# Shaping a nanobody against a bacterial ubiquitin Mut7-C domain-containing protein

The nanobody covers a patch of beta strands and neighbouring loops on its target, a bacterial ubiquitin Mut7-C domain-containing protein. The strands present aliphatic and aromatic side chains, while the loops add prolines, arginines and other residues, both polar and nonpolar. Every structure and outcome here is predicted, and none rests on a binding measurement.

Target sequence: MKLKVKLVSIFAKYAKEDEDGLTRIEGPATVRGLAEYLGLPIKRVRIVTVNGRQGNLQTALSDGDEVYIFPPAIGGG

Starting nanobody: EVQLLESGGGEVQPGGSLRLSCAASGFTISDNLMSWYRQAPGKQREWVSTILDDGEKVYAESVKGRFTISRDNAKNTLYLQMSSLRAEDTAVYYCAKFDDDDDDDDYEGRIYWGQGTLVTVKP

The predicted pose of the binder on its target:
Amino acid sequence: MKLKVKLVSIFAKYAKEDEDGLTRIEGPATVRGLAEYLGLPIKRVRIVTVNGRQGNLQTALSDGDEVYIFPPAIGGG
Amino acid sequence: EVQLLESGGGEVQPGGSLRLSCAASGFTISDNLMSWYRQAPGKQREWVSTILDDGEKVYAESVKGRFTISRDNAKNTLYLQMSSLRAEDTAVYYCAKFDDDDDDDDYEGRIYWGQGTLVTVKP
Repeated sequence: MKLKVKLVSIFAKYAKEDEDGLTRIEGPATVRGLAEYLGLPIKRVRIVTVNGRQGNLQTALSDGDEVYIFPPAIGGG
Repeated sequence: EVQLLESGGGEVQPGGSLRLSCAASGFTISDNLMSWYRQAPGKQREWVSTILDDGEKVYAESVKGRFTISRDNAKNTLYLQMSSLRAEDTAVYYCAKFDDDDDDDDYEGRIYWGQGTLVTVKP
């Protein structure tokens, strides 16, 4: 499947995009599977949106989905 | 306790502008990832914009170039400046705080929501 993945702030360095800016993974997949493919620190993947909806590591992904992954706040309690 | 109080909603003509405010108490907004969400009648709540603790701003594609998220750390207040408003922007707008919890279990983070402020863009 091809995903529109947006890795925010300190996560941007983990991007793996083709020439069209898309991330290609084998399906079926979840946010966890995407994060593992990208090499993201899984314990820090807590703030996710999928097609504008709040998601989590268990959220299933479909071809063409738009996924934002935000790093946790440093000062959060 | 964490409290979020949205204000600034109202009725506006297409192409108009509004500024939403979210007064925060019980925490420091600049130490947190802060977001705006919205929910149109009969639809699921959707993400609009996020400002990170370092000040980086991120927008949903549907609002890029029209909405600006910001904050005033001295007033502990989050803002959403909306311009070029369209009928599809009609929704209740919510301020949200992500709680980057204290555990590393299979815990999902908490989101604290305000009560919302209604924005109506007239047809």

Residues are numbered sequentially along each chain, without an antibody numbering scheme. Each variant is built on the running best and compared with it.

## CDR3 and its surroundings

The first variant changes the binder's aspartate 102 to proline, at a CDR3 position with no stable target contact. Predicted binding is essentially unchanged. Pro102 does not engage the target either, which probably explains the indifference, and the starting design remains the running best.

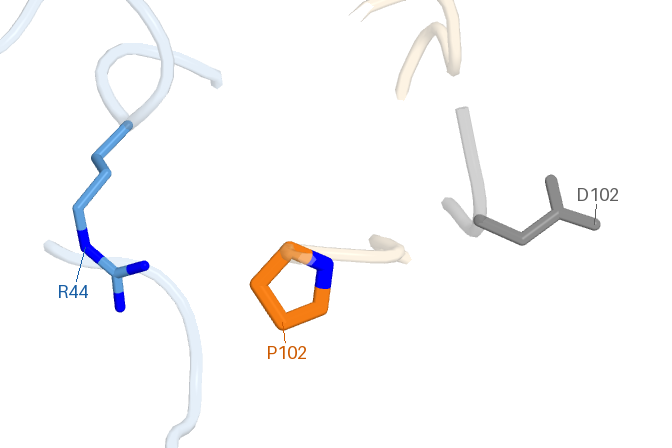
Aspartate 102 to proline, with the old side chain in gray, the new one in orange and target Arg44 in blue. Each close-up shows one of several predicted models, with close polar atoms joined by dashes; some don't hold up in repeat predictions, and the text doesn't count them.

Next, phenylalanine 98 to leucine is paired with glutamate 108 to threonine. In CDR3, Phe98 rests against target Ile47 and Glu108 against target Asn56. The pair is predicted to be harmful and is dropped. Both new residues keep those partners, so the contacts offer no clear explanation.

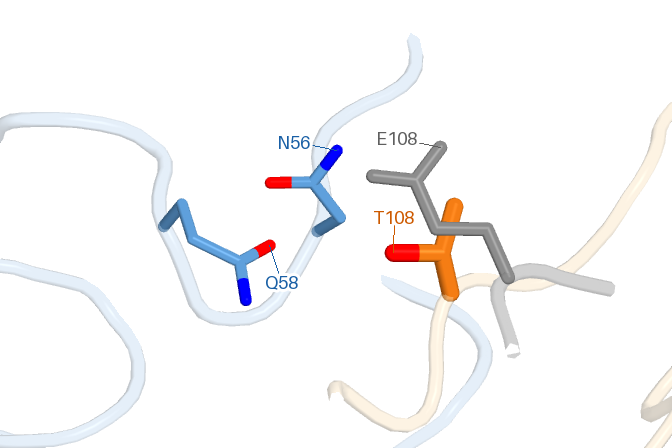
Glutamate 108 to threonine, beside target Asn56 and Gln58.

Glutamate 108 to threonine is then made alone, again next to target Asn56. It is predicted to be harmless, but brings no gain and is not kept. Thr108 still meets Asn56, and the backbone of binder Asp101 gains a hydrogen bond to target Arg46. By inference, the preceding loss comes from Leu98, alone or in combination.

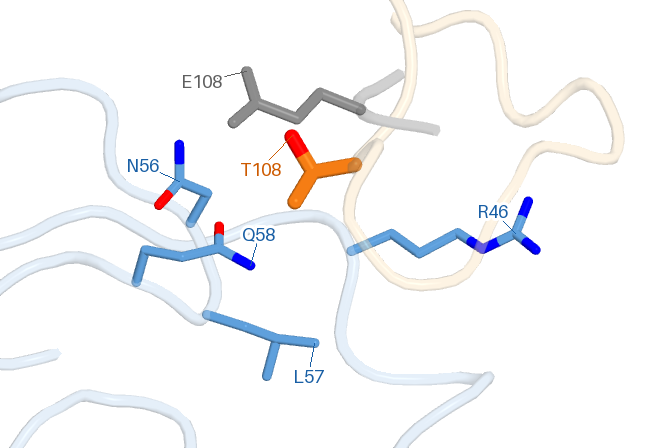
Glutamate 108 to threonine, with target Arg46, Asn56, Leu57 and Gln58.

## Around target Phe70 and Gln54

Asparagine 32 to isoleucine in CDR1 comes with threonine 50 to leucine in CDR2. Asn32 only grazes target Ala73, while Thr50 lies against target Phe70. Predicted binding is greatly reduced, and both are discarded. No reliable bound arrangement emerges. Leucine may crowd Phe70, but either substitution could be responsible.

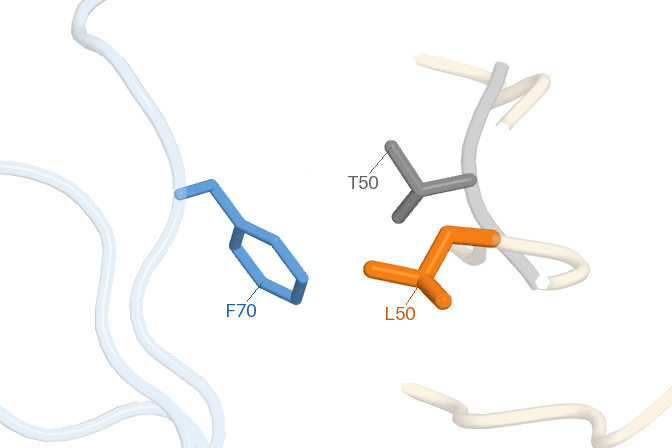
Threonine 50 to leucine, next to target Phe70.

Isoleucine 111 to tyrosine alters a CDR3 residue that leans on target Gln54. The substitution is expected to enhance affinity, and Tyr111 joins the running best. Its partner is still Gln54, whose flat, polar amide may suit a tyrosine ring better than a branched hydrocarbon. Elsewhere, binder Leu52 loses contact with target Phe70.

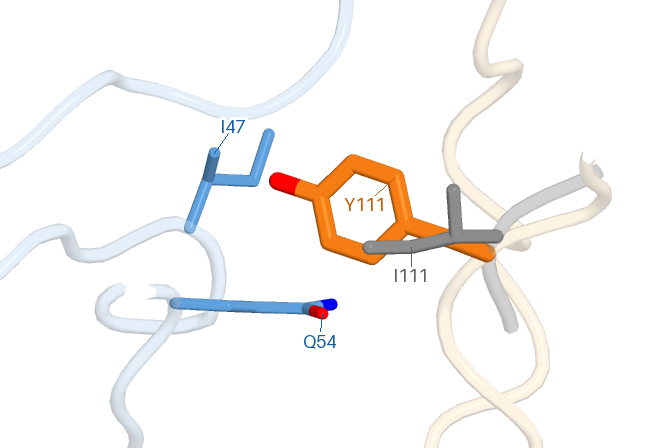
Isoleucine 111 to tyrosine, with target Ile47 and Gln54.

In CDR1, leucine 33 to glutamate replaces a side chain nestled against target Ile47 and Phe70. The predicted effect is strongly negative, so leucine stays. The variant cannot be placed on the target with confidence. A likely reason is the cost of stripping water from a carboxylate among nonpolar neighbours.

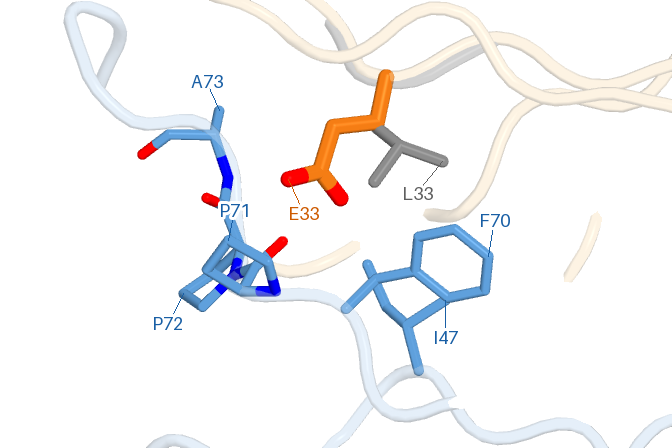
Leucine 33 to glutamate, among target Ile47, Phe70, Pro71, Pro72 and Ala73.

## CDR3 beside target Arg46 and Ile47

Arginine 110 to threonine removes a binder charge that has no lasting target contact. Predicted binding is about the same, and the substitution is left behind. Thr110 finds no steady partner either, suggesting that this side chain contributes little.

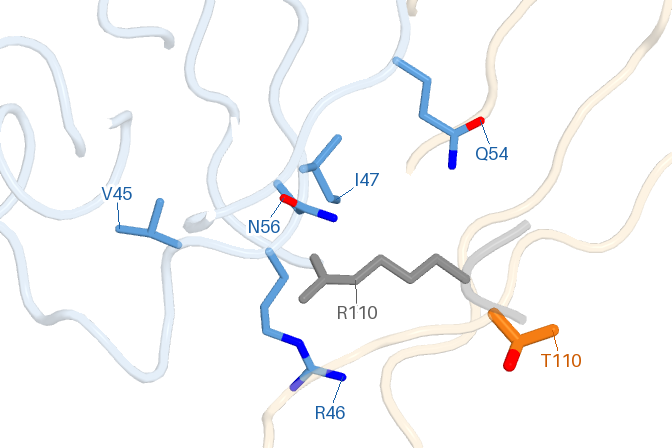
Arginine 110 to threonine, near target Val45, Arg46, Ile47, Gln54 and Asn56.

Another variant combines phenylalanine 98 to leucine with glycine 109 to alanine. In the running best, Phe98 touches target Arg46 and Ile47, whereas Gly109 has no consistent contact. This is a better predicted binder, and both substitutions are carried forward.

Leu98 retains only Ile47, while Ala109 settles against Arg46 and forms a backbone-to-backbone hydrogen bond with it. Binder Leu33 also trades target Ile47 for Ala73. Alanine is less flexible than glycine and may steady the loop, although neither substitution is tested alone.

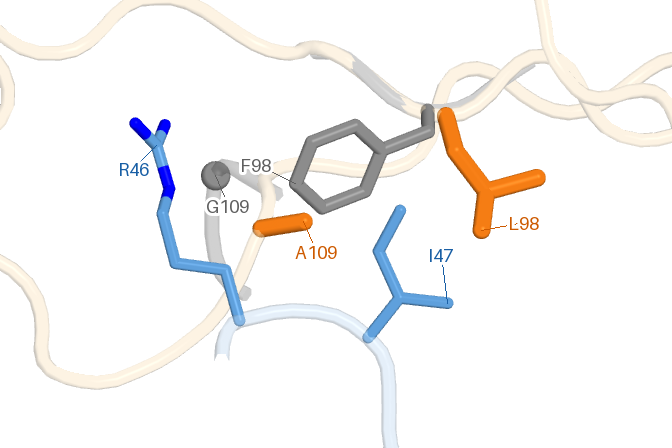
Phenylalanine 98 to leucine and glycine 109 to alanine, with target Arg46 and Ile47.

Aspartate 99 to arginine reverses the charge of a CDR3 residue with no stable target partner. It is expected to reduce affinity sharply and is not adopted. Arg99 just brushes target Arg46, and binder Leu33 loses target Ala73. Charge repulsion or a disturbed loop shape could contribute, but these small contact changes hardly explain so large an effect.

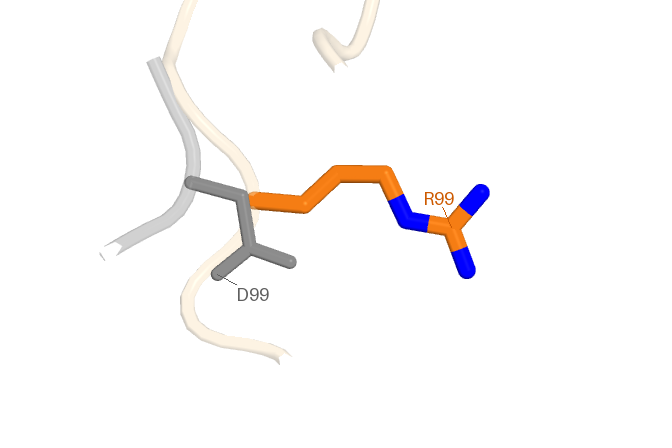
Aspartate 99 to arginine, with no target residue near enough to be drawn.

## CDR1 and CDR2 along target Phe70 to Ile74

Leucine 33 to tyrosine is combined with glutamate 108 to threonine. Leu33 now touches target Phe70 and Ala73, and Glu108 both rests on and hydrogen bonds to target Asn56. The result is a far poorer predicted binder and is set aside.

Thr108 keeps the hydrogen bond. Tyr33 meets target Ile47, Pro72 and Ala73 and hydrogen bonds to the backbone of Pro71 and Pro72, but leaves Phe70. Binder Leu52, Asp53 and Ala109 lose their packing against target Pro71, Ala73 and Arg46, respectively, suggesting a shifted interface.

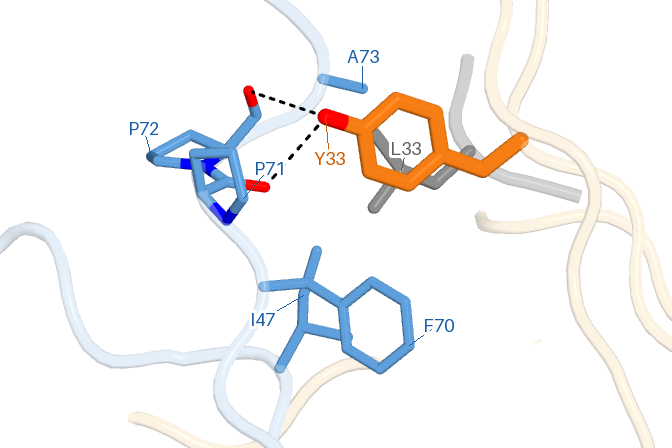
Leucine 33 to tyrosine, with target Ile47, Phe70, Pro71, Pro72 and Ala73.

In CDR2, threonine 50 to phenylalanine accompanies leucine 52 to aspartate. In this running best both old residues contact target Phe70, and Leu52 also reaches Val8 and Pro71. The pair is predicted to be very harmful, and neither is retained. Phe50 still touches Phe70, but Asp52 merely skims target Ile74, and binder Leu33 loses Phe70. Lost nonpolar packing at position 52 and added bulk at position 50 are both plausible causes.

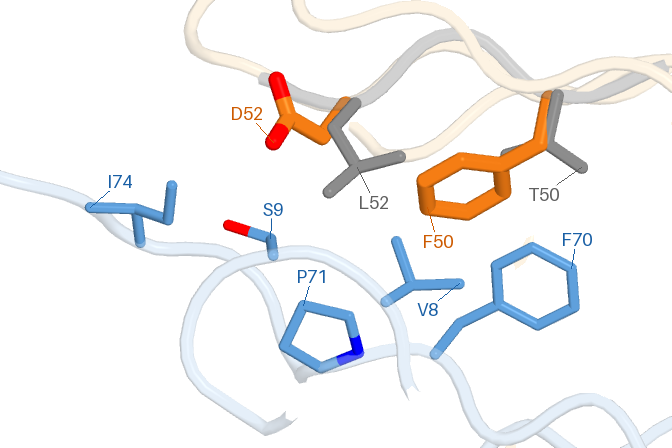
Threonine 50 to phenylalanine and leucine 52 to aspartate, with target Val8, Ser9, Phe70, Pro71 and Ile74.

Leucine 33 to tyrosine is next made by itself, replacing the side chain that meets target Phe70 and Ala73. Predicted binding is much reduced, so Leu33 remains. Tyrosine again hydrogen bonds to the backbone of target Pro71 and Pro72 while giving up Phe70, and binder Leu52, Asp53 and Ala109 suffer the same packing losses. The added hydrogen bonds apparently cannot repay the disruption from a larger ring.

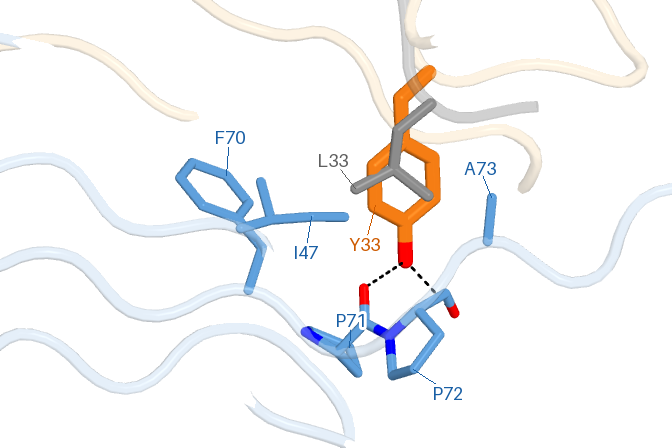
Leucine 33 to tyrosine, beside target Ile47 and the stretch from Phe70 to Ala73.

Leucine 52 to phenylalanine and tyrosine 111 to tryptophan enlarge two binder side chains. Leu52 sits against target Val8, Phe70 and Pro71, and Tyr111 against target Gln54. The predicted effect is large and negative, and the running best stands. With no trustworthy model of the complex, crowding at either site is only a guess.

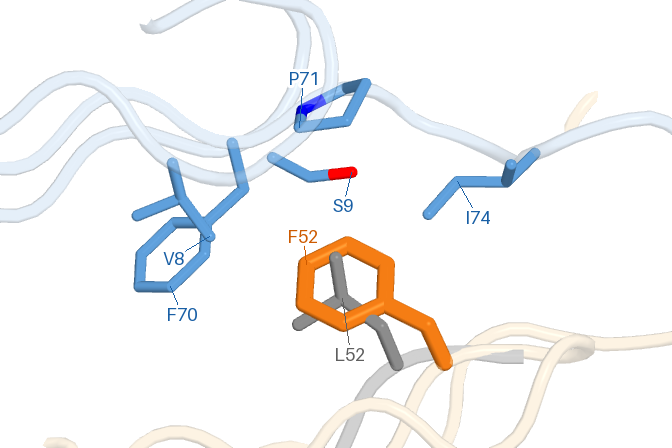
Leucine 52 to phenylalanine, among target Val8, Ser9, Phe70, Pro71 and Ile74.

## The target loops bearing Asn56, Ala73 and Ile74

Glutamate 108 to serine shortens the binder residue that lies against and hydrogen bonds to target Asn56. The predicted effect is neutral, and glutamate is retained. Ser108 touches Asn56 without the hydrogen bond, so that bond probably adds little.

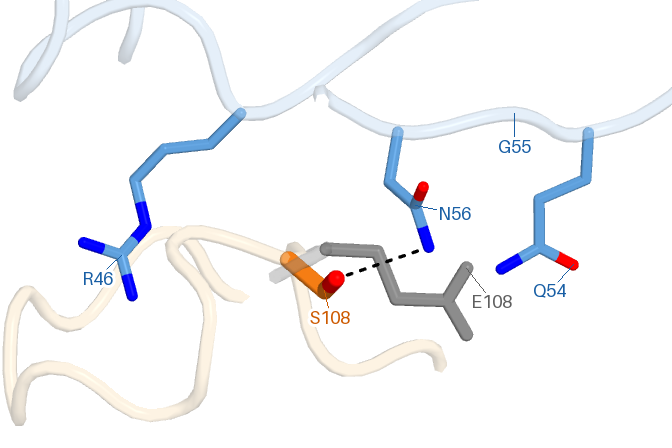
Glutamate 108 to serine, with target Arg46, Gln54, Gly55 and Asn56.

Leucine 33 to histidine is paired with glutamate 108 to threonine. Leu33 contacts target Phe70 and Ala73, and Glu108 contacts target Asn56. Together they are expected to reduce affinity, and neither goes forward. Thr108 preserves the Asn56 interactions. His33 keeps Ala73 and hydrogen bonds to the backbone of target Pro71, but loses Phe70. The resemblance to tyrosine makes histidine the likelier cause.

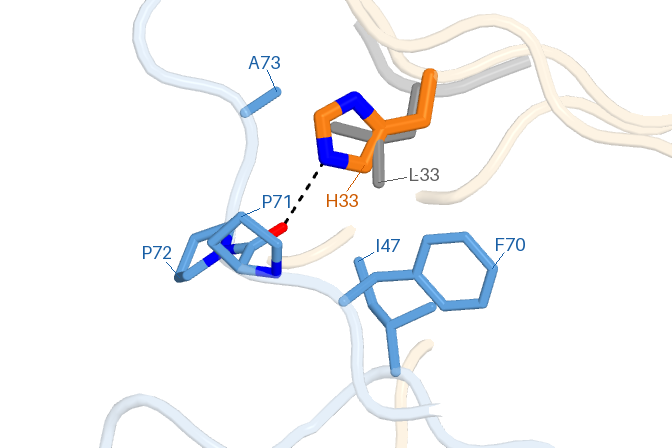
Leucine 33 to histidine, with target Ile47, Phe70, Pro71, Pro72 and Ala73.

Glutamate 108 to threonine is now made alone on this running best, where Glu108 hydrogen bonds to target Asn56. Predicted binding is practically unchanged, and Glu108 stays. Thr108 makes only glancing contact with target Arg46 and Asn56. This tolerance supports the inference that position 33 accounts for the preceding loss.

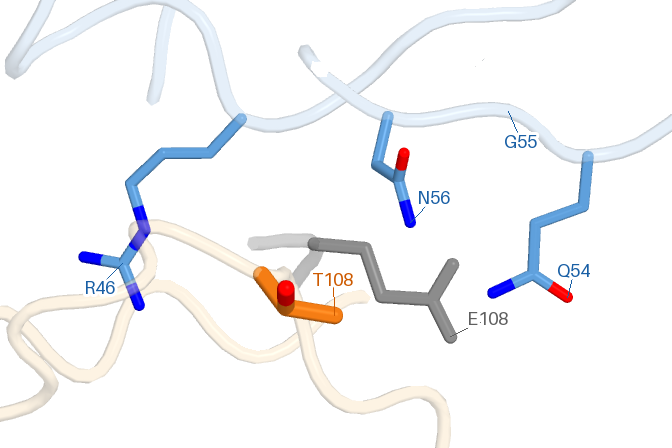
Glutamate 108 to threonine, near target Arg46, Gln54, Gly55 and Asn56.

Aspartate 54 to isoleucine changes a CDR2 residue that lightly touches target Ser9. The substitution is predicted to be helpful and enters the running best. Ile54 lies against target Ile74, probably turning an underused charged position into a useful hydrophobic contact.

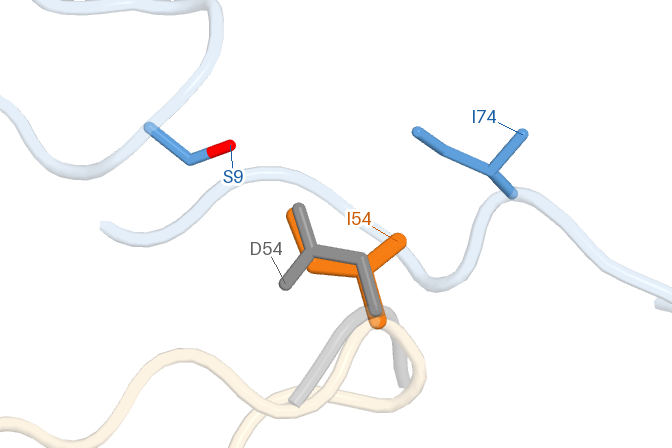
Aspartate 54 to isoleucine, with target Ser9 and Ile74.

## The whole interface

The best design overall combines aspartate 54 to isoleucine, phenylalanine 98 to leucine, glycine 109 to alanine and isoleucine 111 to tyrosine. It is a far better predicted binder than the start, and its interface is modelled with confidence.

Final nanobody: EVQLLESGGGEVQPGGSLRLSCAASGFTISDNLMSWYRQAPGKQREWVSTILDIGEKVYAESVKGRFTISRDNAKNTLYLQMSSLRAEDTAVYYCAKLDDDDDDDDYEARYYWGQGTLVTVKP

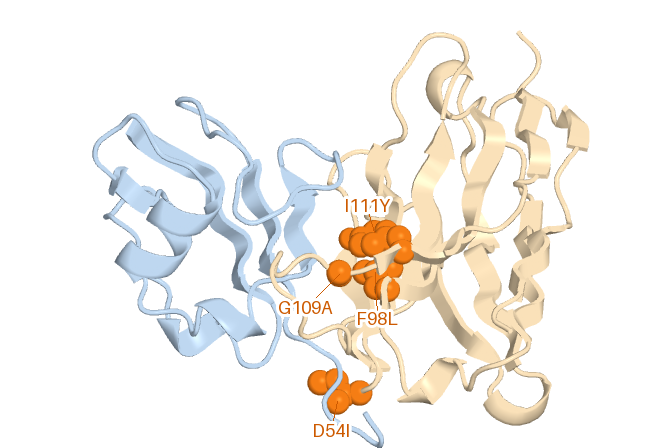
The final complex, with the target in pale blue, the binder in pale orange and side chains that differ from the start as orange spheres.

The predictions favor a closely fitted, largely nonpolar core, with binder Leu33 and Thr50 on target Phe70, and binder Leu52 on target Val8 and Pro71. Binder Trp47 and Val58 also cover target Tyr68 and Phe70, though neither is varied. Around this core, they favor a hydrophobic residue at position 54 facing target Ile74, tyrosine at 111 facing Gln54, and the Leu98 and Ala109 pair beside Ile47 and Arg46. Binder positions 102, 108 and 110 tolerate the substitutions tried.

The predictions argue against charged or aromatic residues at binder position 33, even those offering new hydrogen bonds, and against arginine in place of Asp99. Extra bulk at 50, and charge or bulk at 52, also look unfavorable, although that evidence comes only from paired substitutions.